Variants of a minibinder against Gar1

The target is the H/ACA RNA-protein complex component Gar1 from Thermoprotei.

Target sequence: MKKLGEIIVKTKDNMLIVKSYVKDPRRLVGAIVYDSSLRRIGRIVDVIGRVDQPHVVVKPENKEILDFVDLGIAYYYIKQKKRSFKRTKRKEKKKRGGKPGGRGRGRRTHRGV

Starting binder, the initial reference: GPSAEDYTLISAYLDKKNKLVRFPAERKGKKTYIEISVPIEEAKDFAPFYPGSKLYDFLAEIYGPRPSPSEEEMREALRELFRRYPHVEELQ

This is the structural model for those sequences.
Amino acid sequence: MKKLGEIIVKTKDNMLIVKSYVKDPRRLVGAIVYDSSLRRIGRIVDVIGRVDQPHVVVKPENKEILDFVDLGIAYYYIKQKKRSFKRTKRKEKKKRGGKPGGRGRGRRTHRGV
Amino acid sequence: GPSAEDYTLISAYLDKKNKLVRFPAERKGKKTYIEISVPIEEAKDFAPFYPGSKLYDFLAEIYGPRPSPSEEEMREALRELFRRYPHVEELQ
Repeated sequence: MKKLGEIIVKTKDNMLIVKSYVKDPRRLVGAIVYDSSLRRIGRIVDVIGRVDQPHVVVKPENKEILDFVDLGIAYYYIKQKKRSFKRTKRKEKKKRGGKPGGRGRGRRTHRGV
Repeated sequence: GPSAEDYTLISAYLDKKNKLVRFPAERKGKKTYIEISVPIEEAKDFAPFYPGSKLYDFLAEIYGPRPSPSEEEMREALRELFRRYPHVEELQ
């Protein structure tokens, strides 16, 4: 498990906001989150805030977790087996034929998005 | 009374069920929090966006992509939020 950040507040829609130590937490959406007592509390469902001060939104496993979660350091675990890890070496070995994002380019024009 | 200068805007998030965008802010030096709620149709003027967030995707579909706001832009947004929506809610 790795440090995620600080659980700072419970939202009106029964979520937790975590101030992120991870520079770009977008890859962490879906990760399991644990509180400072290493109790499993929920999963990351969104990333919010500024790019230079990101936060994540954690959906608790159930509403009862909101009654006992410690506002403090949270941890994450990502049980991630990605096909990309297998594809990376295969792509290097064979001639890459695909236009991988045939149409998916373009949108990150001047804004860097 | 409290004013925008006492707070730092954290972000914005979509509450689609209630058709609101909600703006949590932290009181400087106090670890206490408020939230200002804005109708979705008025939020484009204020929304500090993280690319790939649910709110960003929703608004970018309508208004096009936007860069993440600077700290100065978030301060100005918070001042305008307090001015237009003086009914703030405390969070825990």

All structures and binding effects described here are computed predictions, and none is measured.

Round 1. The edit is R22K, and the predicted outcome is essentially unchanged affinity. Binder Arg22, on strand 2, only grazes target Lys12, and lysine in its place finds no steady partner. Binder Glu89 also loses its packing against Lys12. The edit preserves the positive charge, and the lost contacts appear to contribute little. Arg22 is retained.

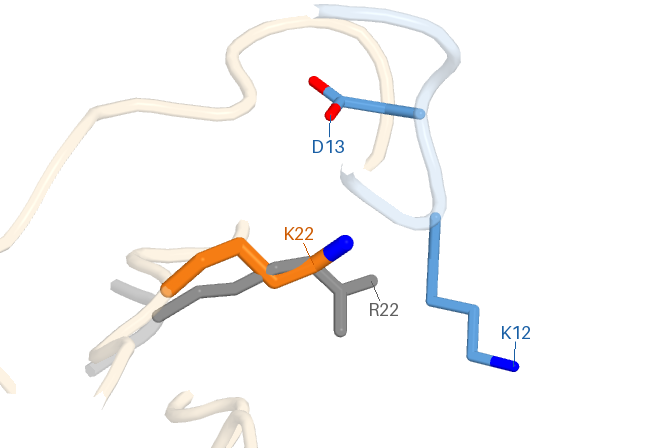
R22K with target Lys12 and Asp13, showing the old side chain in gray, the new one in orange and target residues in blue. The close-ups each come from a single predicted structure, whose polar contacts are dashed; some don't hold up in repeat predictions, and the text doesn't count them.

Round 2. Swapped into the reference, S11E is predicted to impair binding severely. Binder Ser11, on strand 1, rests against target Ile48 and hydrogen bonds to the backbone of Gly49. With glutamate, the binder cannot be placed reliably on the target. A longer, charged side chain probably fits poorly so close to a hydrophobic residue and the target backbone. The edit is dropped.

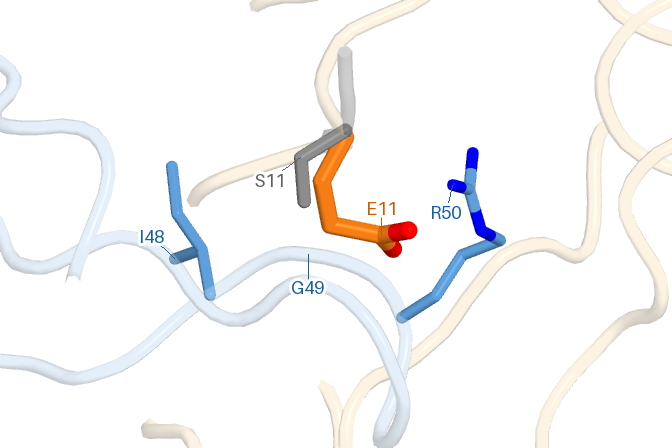
S11E with target Ile48, Gly49 and Arg50.

Round 3. The modelled outcome of A12L for engagement of the target is a large loss. Binder Ala12, also on strand 1, makes only marginal contact with target Ile48, and the leucine variant yields no dependable complex. The added bulk may disturb how the strand sits, although the contacts do not establish a cause. Ala12 stays.

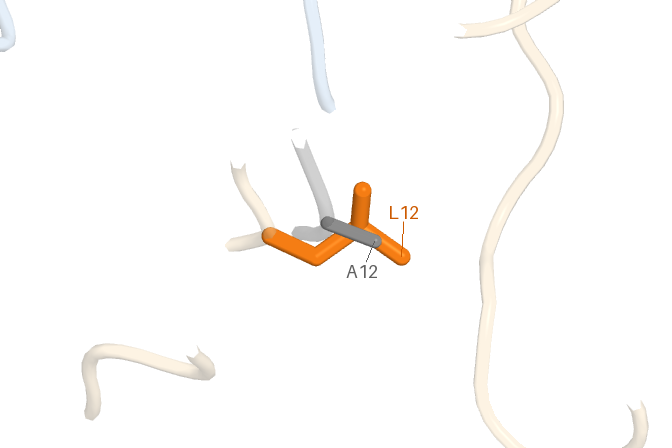
A12L, with no target residue near enough to be drawn.

Round 4. For the E90P variant, predicted affinity stays level with the reference. Binder Glu90 lies in a loop near the C-terminus and brushes target Lys12. With proline, the backbone at this position forms a hydrogen bond to Lys12, but the added bond brings no evident benefit. The reference is unchanged.

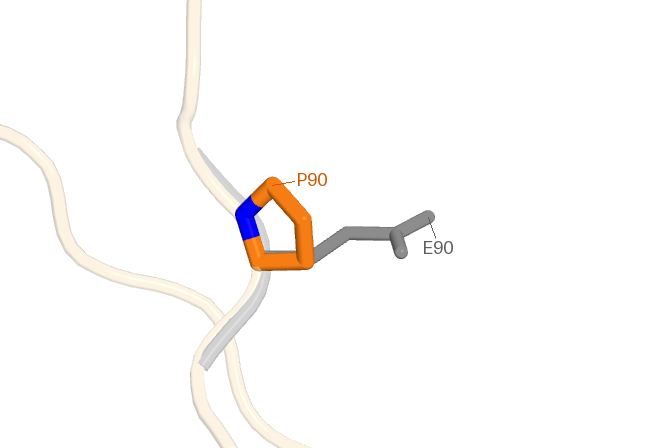
E90P, with no target residue within drawing range.

Round 5. S11Y is expected to bind far more loosely than the reference. Tyrosine replaces the small serine that meets target Ile48 and Gly49, and no well-defined binding arrangement emerges. Since an uncharged aromatic residue fares as poorly as glutamate, size is the likely shared problem at binder position 11. The edit is discarded.

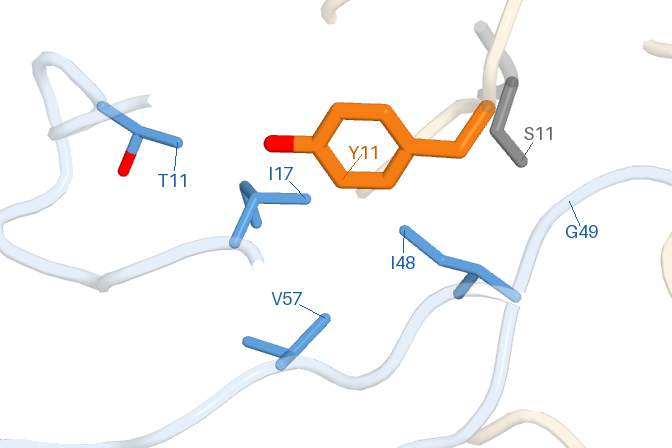
S11Y with target Thr11, Ile17, Ile48, Gly49 and Val57.

Round 6. The edit is P24I, and the predicted outcome is a gain of affinity. Binder Pro24, on strand 2, packs against target Ile17, whereas isoleucine only skims Val9 and Ile17. Elsewhere, binder Leu9 gains a backbone hydrogen bond and binder Glu71 a salt bridge, both with target Arg50. Binder Tyr13 settles against target Ile48, while binder Leu91 leaves target Lys12. Isoleucine suits a strand better than proline, so the benefit may come from backbone geometry more than direct contact. The P24I variant becomes the reference.

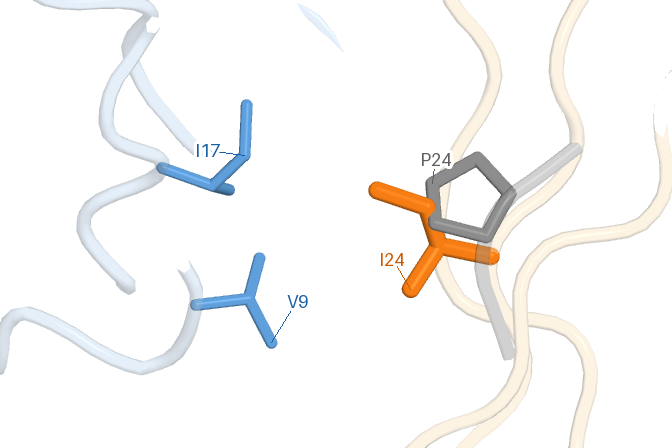
P24I with target Val9 and Ile17.

Round 7. Introduced into the reference, Y50V weakens predicted binding. From its loop, binder Tyr50 lies against target Arg26, Pro54 and the whole stretch from Val47 to Val51. It also hydrogen bonds to Asp24 and, backbone to backbone, to Gly49. Valine keeps only the packing with Ile48 and Gly49 and is probably too short to cover this patch. A new salt bridge between binder Glu26 and target Lys19 does not make up the loss, and Tyr50 is kept.

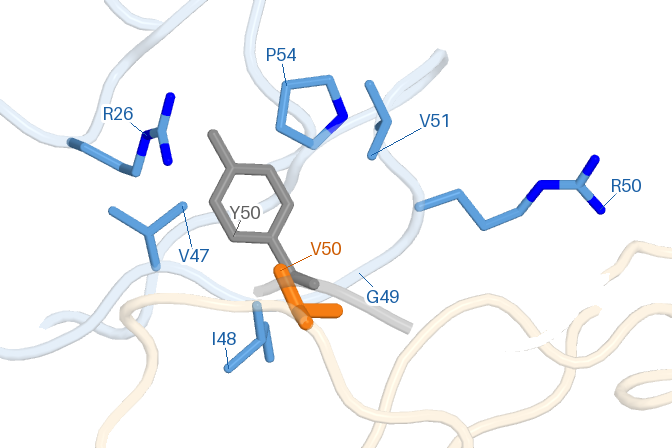
Y50V with target Arg26, Val47 through Val51, and Pro54.

Round 8. The computed effect of E35K on target engagement is a large loss. Binder Glu35, on strand 3, sits against target Lys12, and the lysine variant has no reliable placement on the target. Reversing the charge would put two positive side chains together, making repulsion a plausible cause. Glu35 remains.

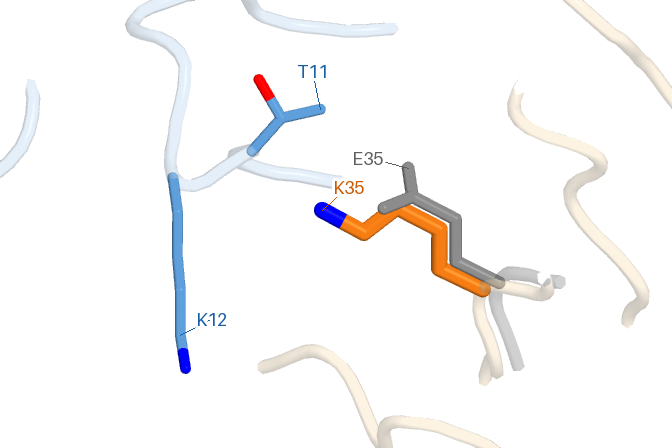
E35K with target Thr11 and Lys12.

Round 9. For the D15H variant, modelled affinity is about level with the reference. Binder Asp15, on strand 1, lies near the like charge of target Asp13. Histidine instead packs against Asp13 and hydrogen bonds to it, and binder Arg22 gains a salt bridge to the same residue. Loss of the backbone hydrogen bond between binder Leu9 and target Arg50 may offset these gains. The edit is not carried forward.

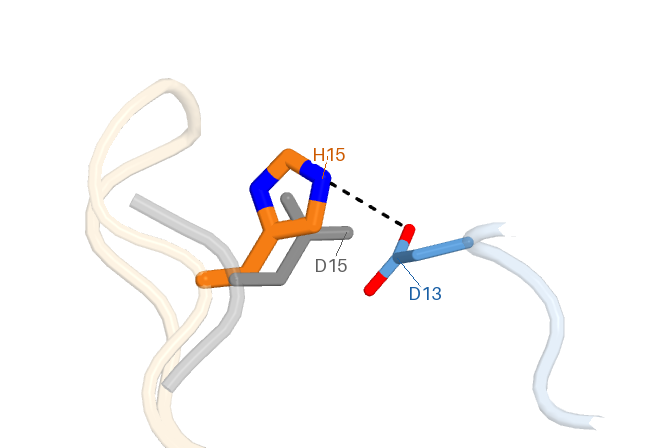
D15H with target Asp13.

Round 10. S11G is expected to bind far more tightly than the reference. Binder Ser11 packs against target Ile48, while glycine only lightly touches Ile48 and Gly49. Nearby, binder Tyr13 gains a hydrogen bond to target Thr11 and packing with Met15 and Val57, although binder Leu9 loses its backbone bond to target Arg50. Removing the side chain probably lets strand 1 seat better, consistent with the poor results for glutamate and tyrosine here. The reference is now P24I+S11G.

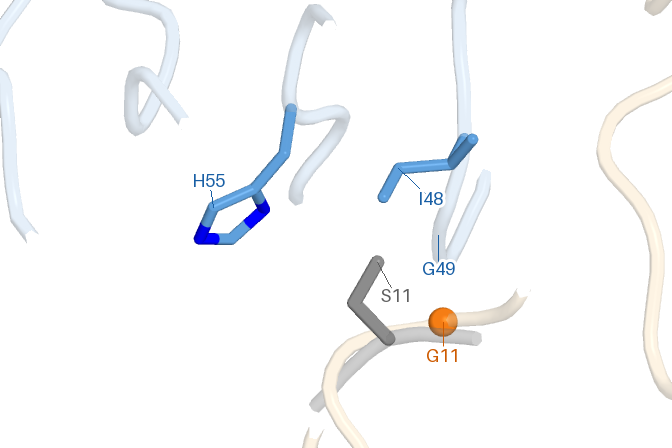
S11G with target Ile48, Gly49 and His55.

Round 11. The edit is Y13H, and the predicted outcome is higher affinity. Binder Tyr13, on strand 1, hydrogen bonds to target Thr11 and Asp13 and packs against both, as well as Met15 and Val57. Histidine retains only the bond to Asp13 and the contact with Met15. Around it, binder Asp15 now meets target Asp13, binder Arg22 meets target Lys12, and binder Glu35 is no longer close to the negative charge of Asp13. The smaller ring may let these neighbours fit the target loop better. The reference becomes P24I+S11G+Y13H.

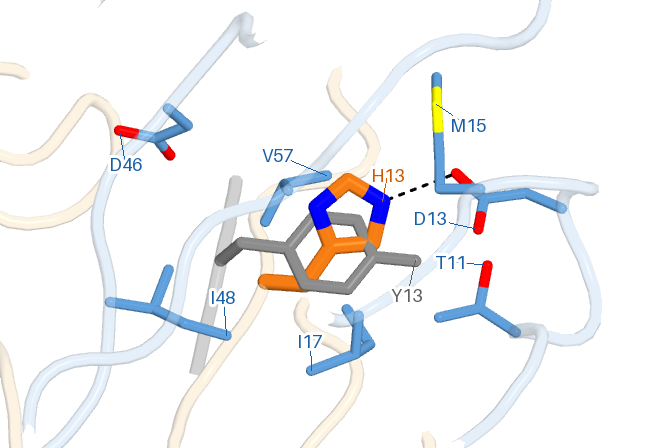
Y13H with target Thr11, Asp13, Met15, Ile17, Asp46, Ile48 and Val57.

Round 12. Placed in the reference, E35W sharply impairs modelled binding. Binder Glu35 lies against target Lys12 and hydrogen bonds to its backbone. Tryptophan spreads over Thr11, Lys12 and Asp13 but lacks that bond and the negative charge. Binder Ile24 gains packing with target Ile17, while binder His13, Asp15 and Arg22 lose theirs with target Met15, Asp13 and Lys12, respectively. Together with E35K, this suggests that the site prefers an acidic residue of modest bulk. The edit is dropped.

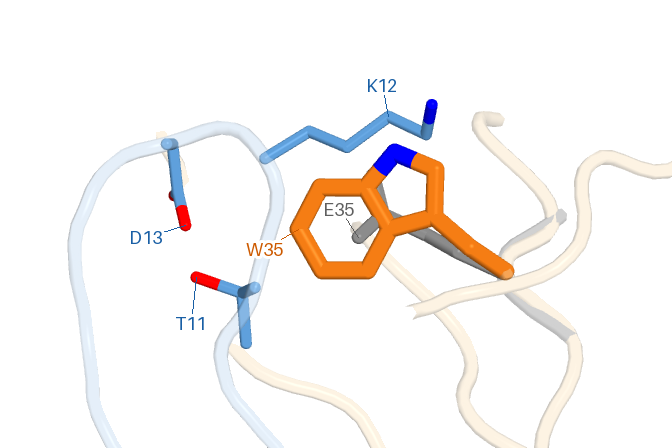
E35W with target Thr11, Lys12 and Asp13, with the old binder superimposed on the new pose.

Round 13. The predicted outcome of I10L for engagement of the target is no appreciable change. Binder Ile10, on strand 1, rests on target His55, and leucine does the same, suggesting that either hydrophobic shape serves. Binder Glu26 gains a salt bridge to target Lys19 and binder Pro51 meets target Val51, without clear benefit. Ile10 is retained.

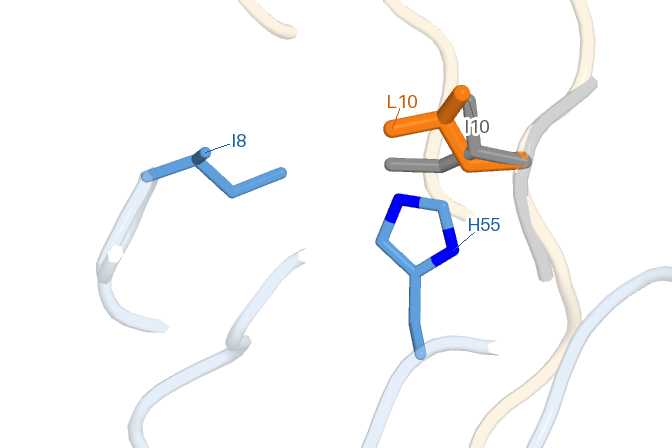
I10L with target Ile8 and His55.

Round 14. For the Y50M variant, computed affinity stays about level with the reference. Methionine covers most of the patch occupied by binder Tyr50, contacting target Arg26, Val47, Ile48, Val51 and Pro54, though not Arg50. Its backbone hydrogen bonds to that of Gly49, and binder Pro51 adds a backbone bond to target Arg26. Set beside the valine result, this suggests that reach matters more than an aromatic ring. The reference keeps Tyr50.

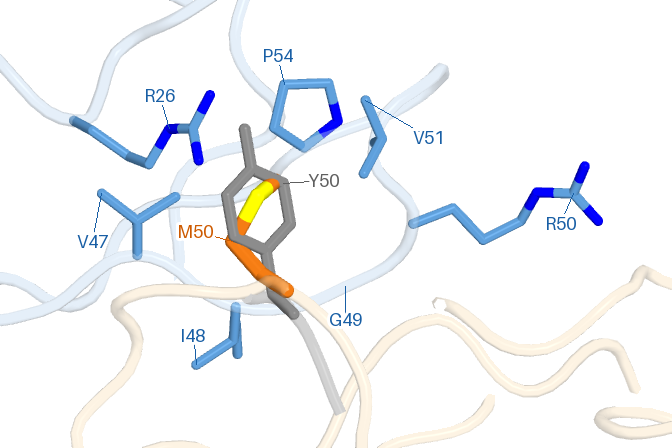
Y50M with target Arg26, Val47 through Val51, and Pro54.

Round 15. Q92Y is expected to be practically indistinguishable from the reference in binding. The binder's terminal residue only grazes target Val9, whether it is glutamine or tyrosine, so the ring apparently finds little surface to use. Binder Glu89 gains contact with target Lys12, to no evident effect. The edit is not adopted.

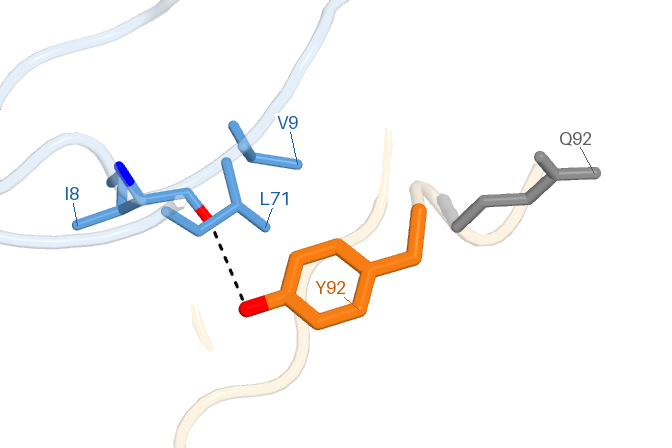
Q92Y with target Ile8, Val9 and Leu71.

Round 16. The edit is D15K, and the predicted outcome is a loss of affinity. Lysine converts the like-charge pairing of binder Asp15 and target Asp13 into a salt bridge. However, binder His13 loses its packing with target Met15, binder Arg22 its packing with target Lys12, and binder Lys54 its hydrogen bond to the backbone of target Val45. These losses appear to outweigh the better charge match. Asp15 stays.

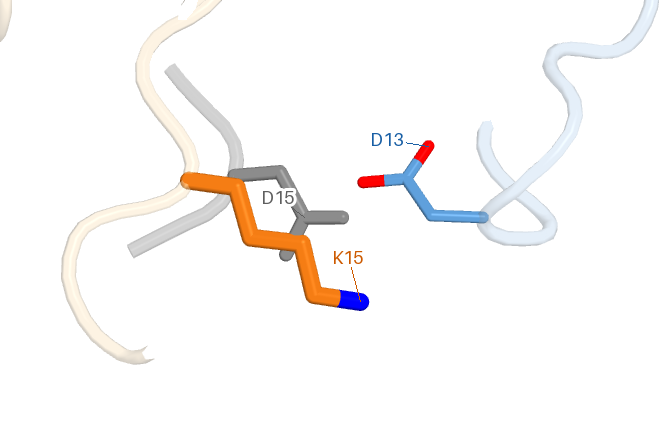
D15K with target Asp13.

Round 17. Swapped into the current reference, D15H is predicted to weaken binding. Histidine still lies against target Asp13, but without the hydrogen bond seen in round 9. Binder His13 loses its own bond to Asp13 and trades contact with target Met15 for Val57, while binder Pro51 gains contact with target Val51. The same edit is neutral before S11G and Y13H are present, so its cost here may come from displacing His13. The edit is discarded.

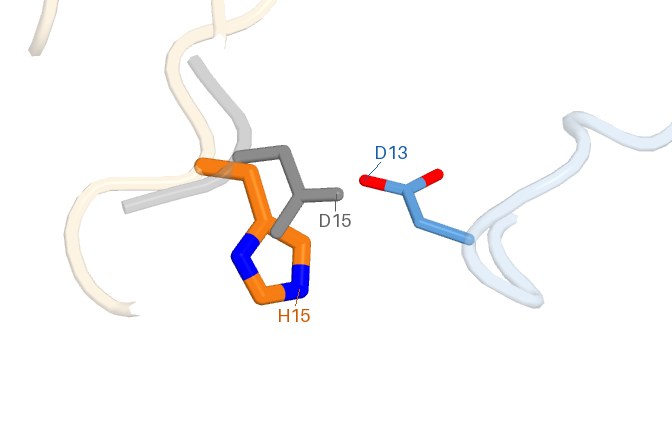
D15H in the P24I+S11G+Y13H binder, with target Asp13.

The best design overall is P24I+S11G+Y13H. It is predicted to bind far better than the starting binder, and its interface is modelled with confidence.

Final sequence: GPSAEDYTLIGAHLDKKNKLVRFIAERKGKKTYIEISVPIEEAKDFAPFYPGSKLYDFLAEIYGPRPSPSEEEMREALRELFRRYPHVEELQ

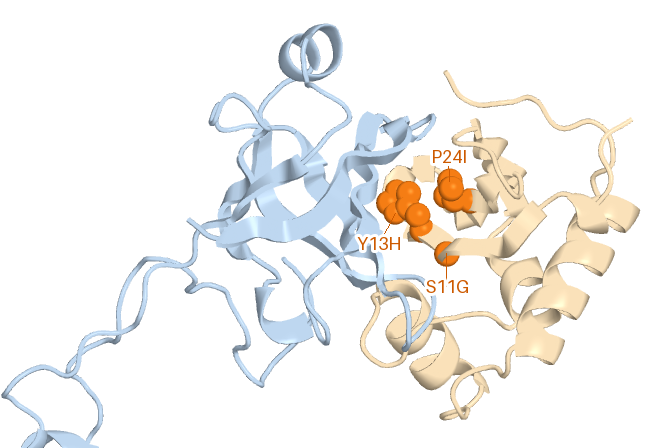
The whole final complex, with the target in pale blue, the binder in pale orange and the side chains that differ from the start as orange spheres.

The predictions favor a binder whose first strand is compact where it passes target Ile48 and Gly49: glycine at position 11, alanine over leucine at 12, and isoleucine or leucine at 10 against target His55. On strand 2, they prefer isoleucine to proline at 24. At the target's Lys12 and Asp13 loop, they favor binder His13 bonding to Asp13 and binder Glu35 bonding to the Lys12 backbone. With His13 present, aspartate does better at 15 than lysine or histidine, despite its charge. Binder position 50 calls for a long, largely hydrophobic side chain, tyrosine or methionine, to span the target patch around Arg26, Val47 to Val51 and Pro54.

The modelled interface also includes positions that no round tests. Binder Lys31 and Glu71 form salt bridges with target Glu6 and Arg50, respectively, and binder Lys54 hydrogen bonds to target Val45 and Asp46. Binder Tyr33, Met74 and Leu91 add packing.

The predictions argue against bulk at binder positions 11 and 12, a positive or large aromatic residue at 35, a short side chain at 50, and a local charge pairing that comes at the expense of neighbouring contacts.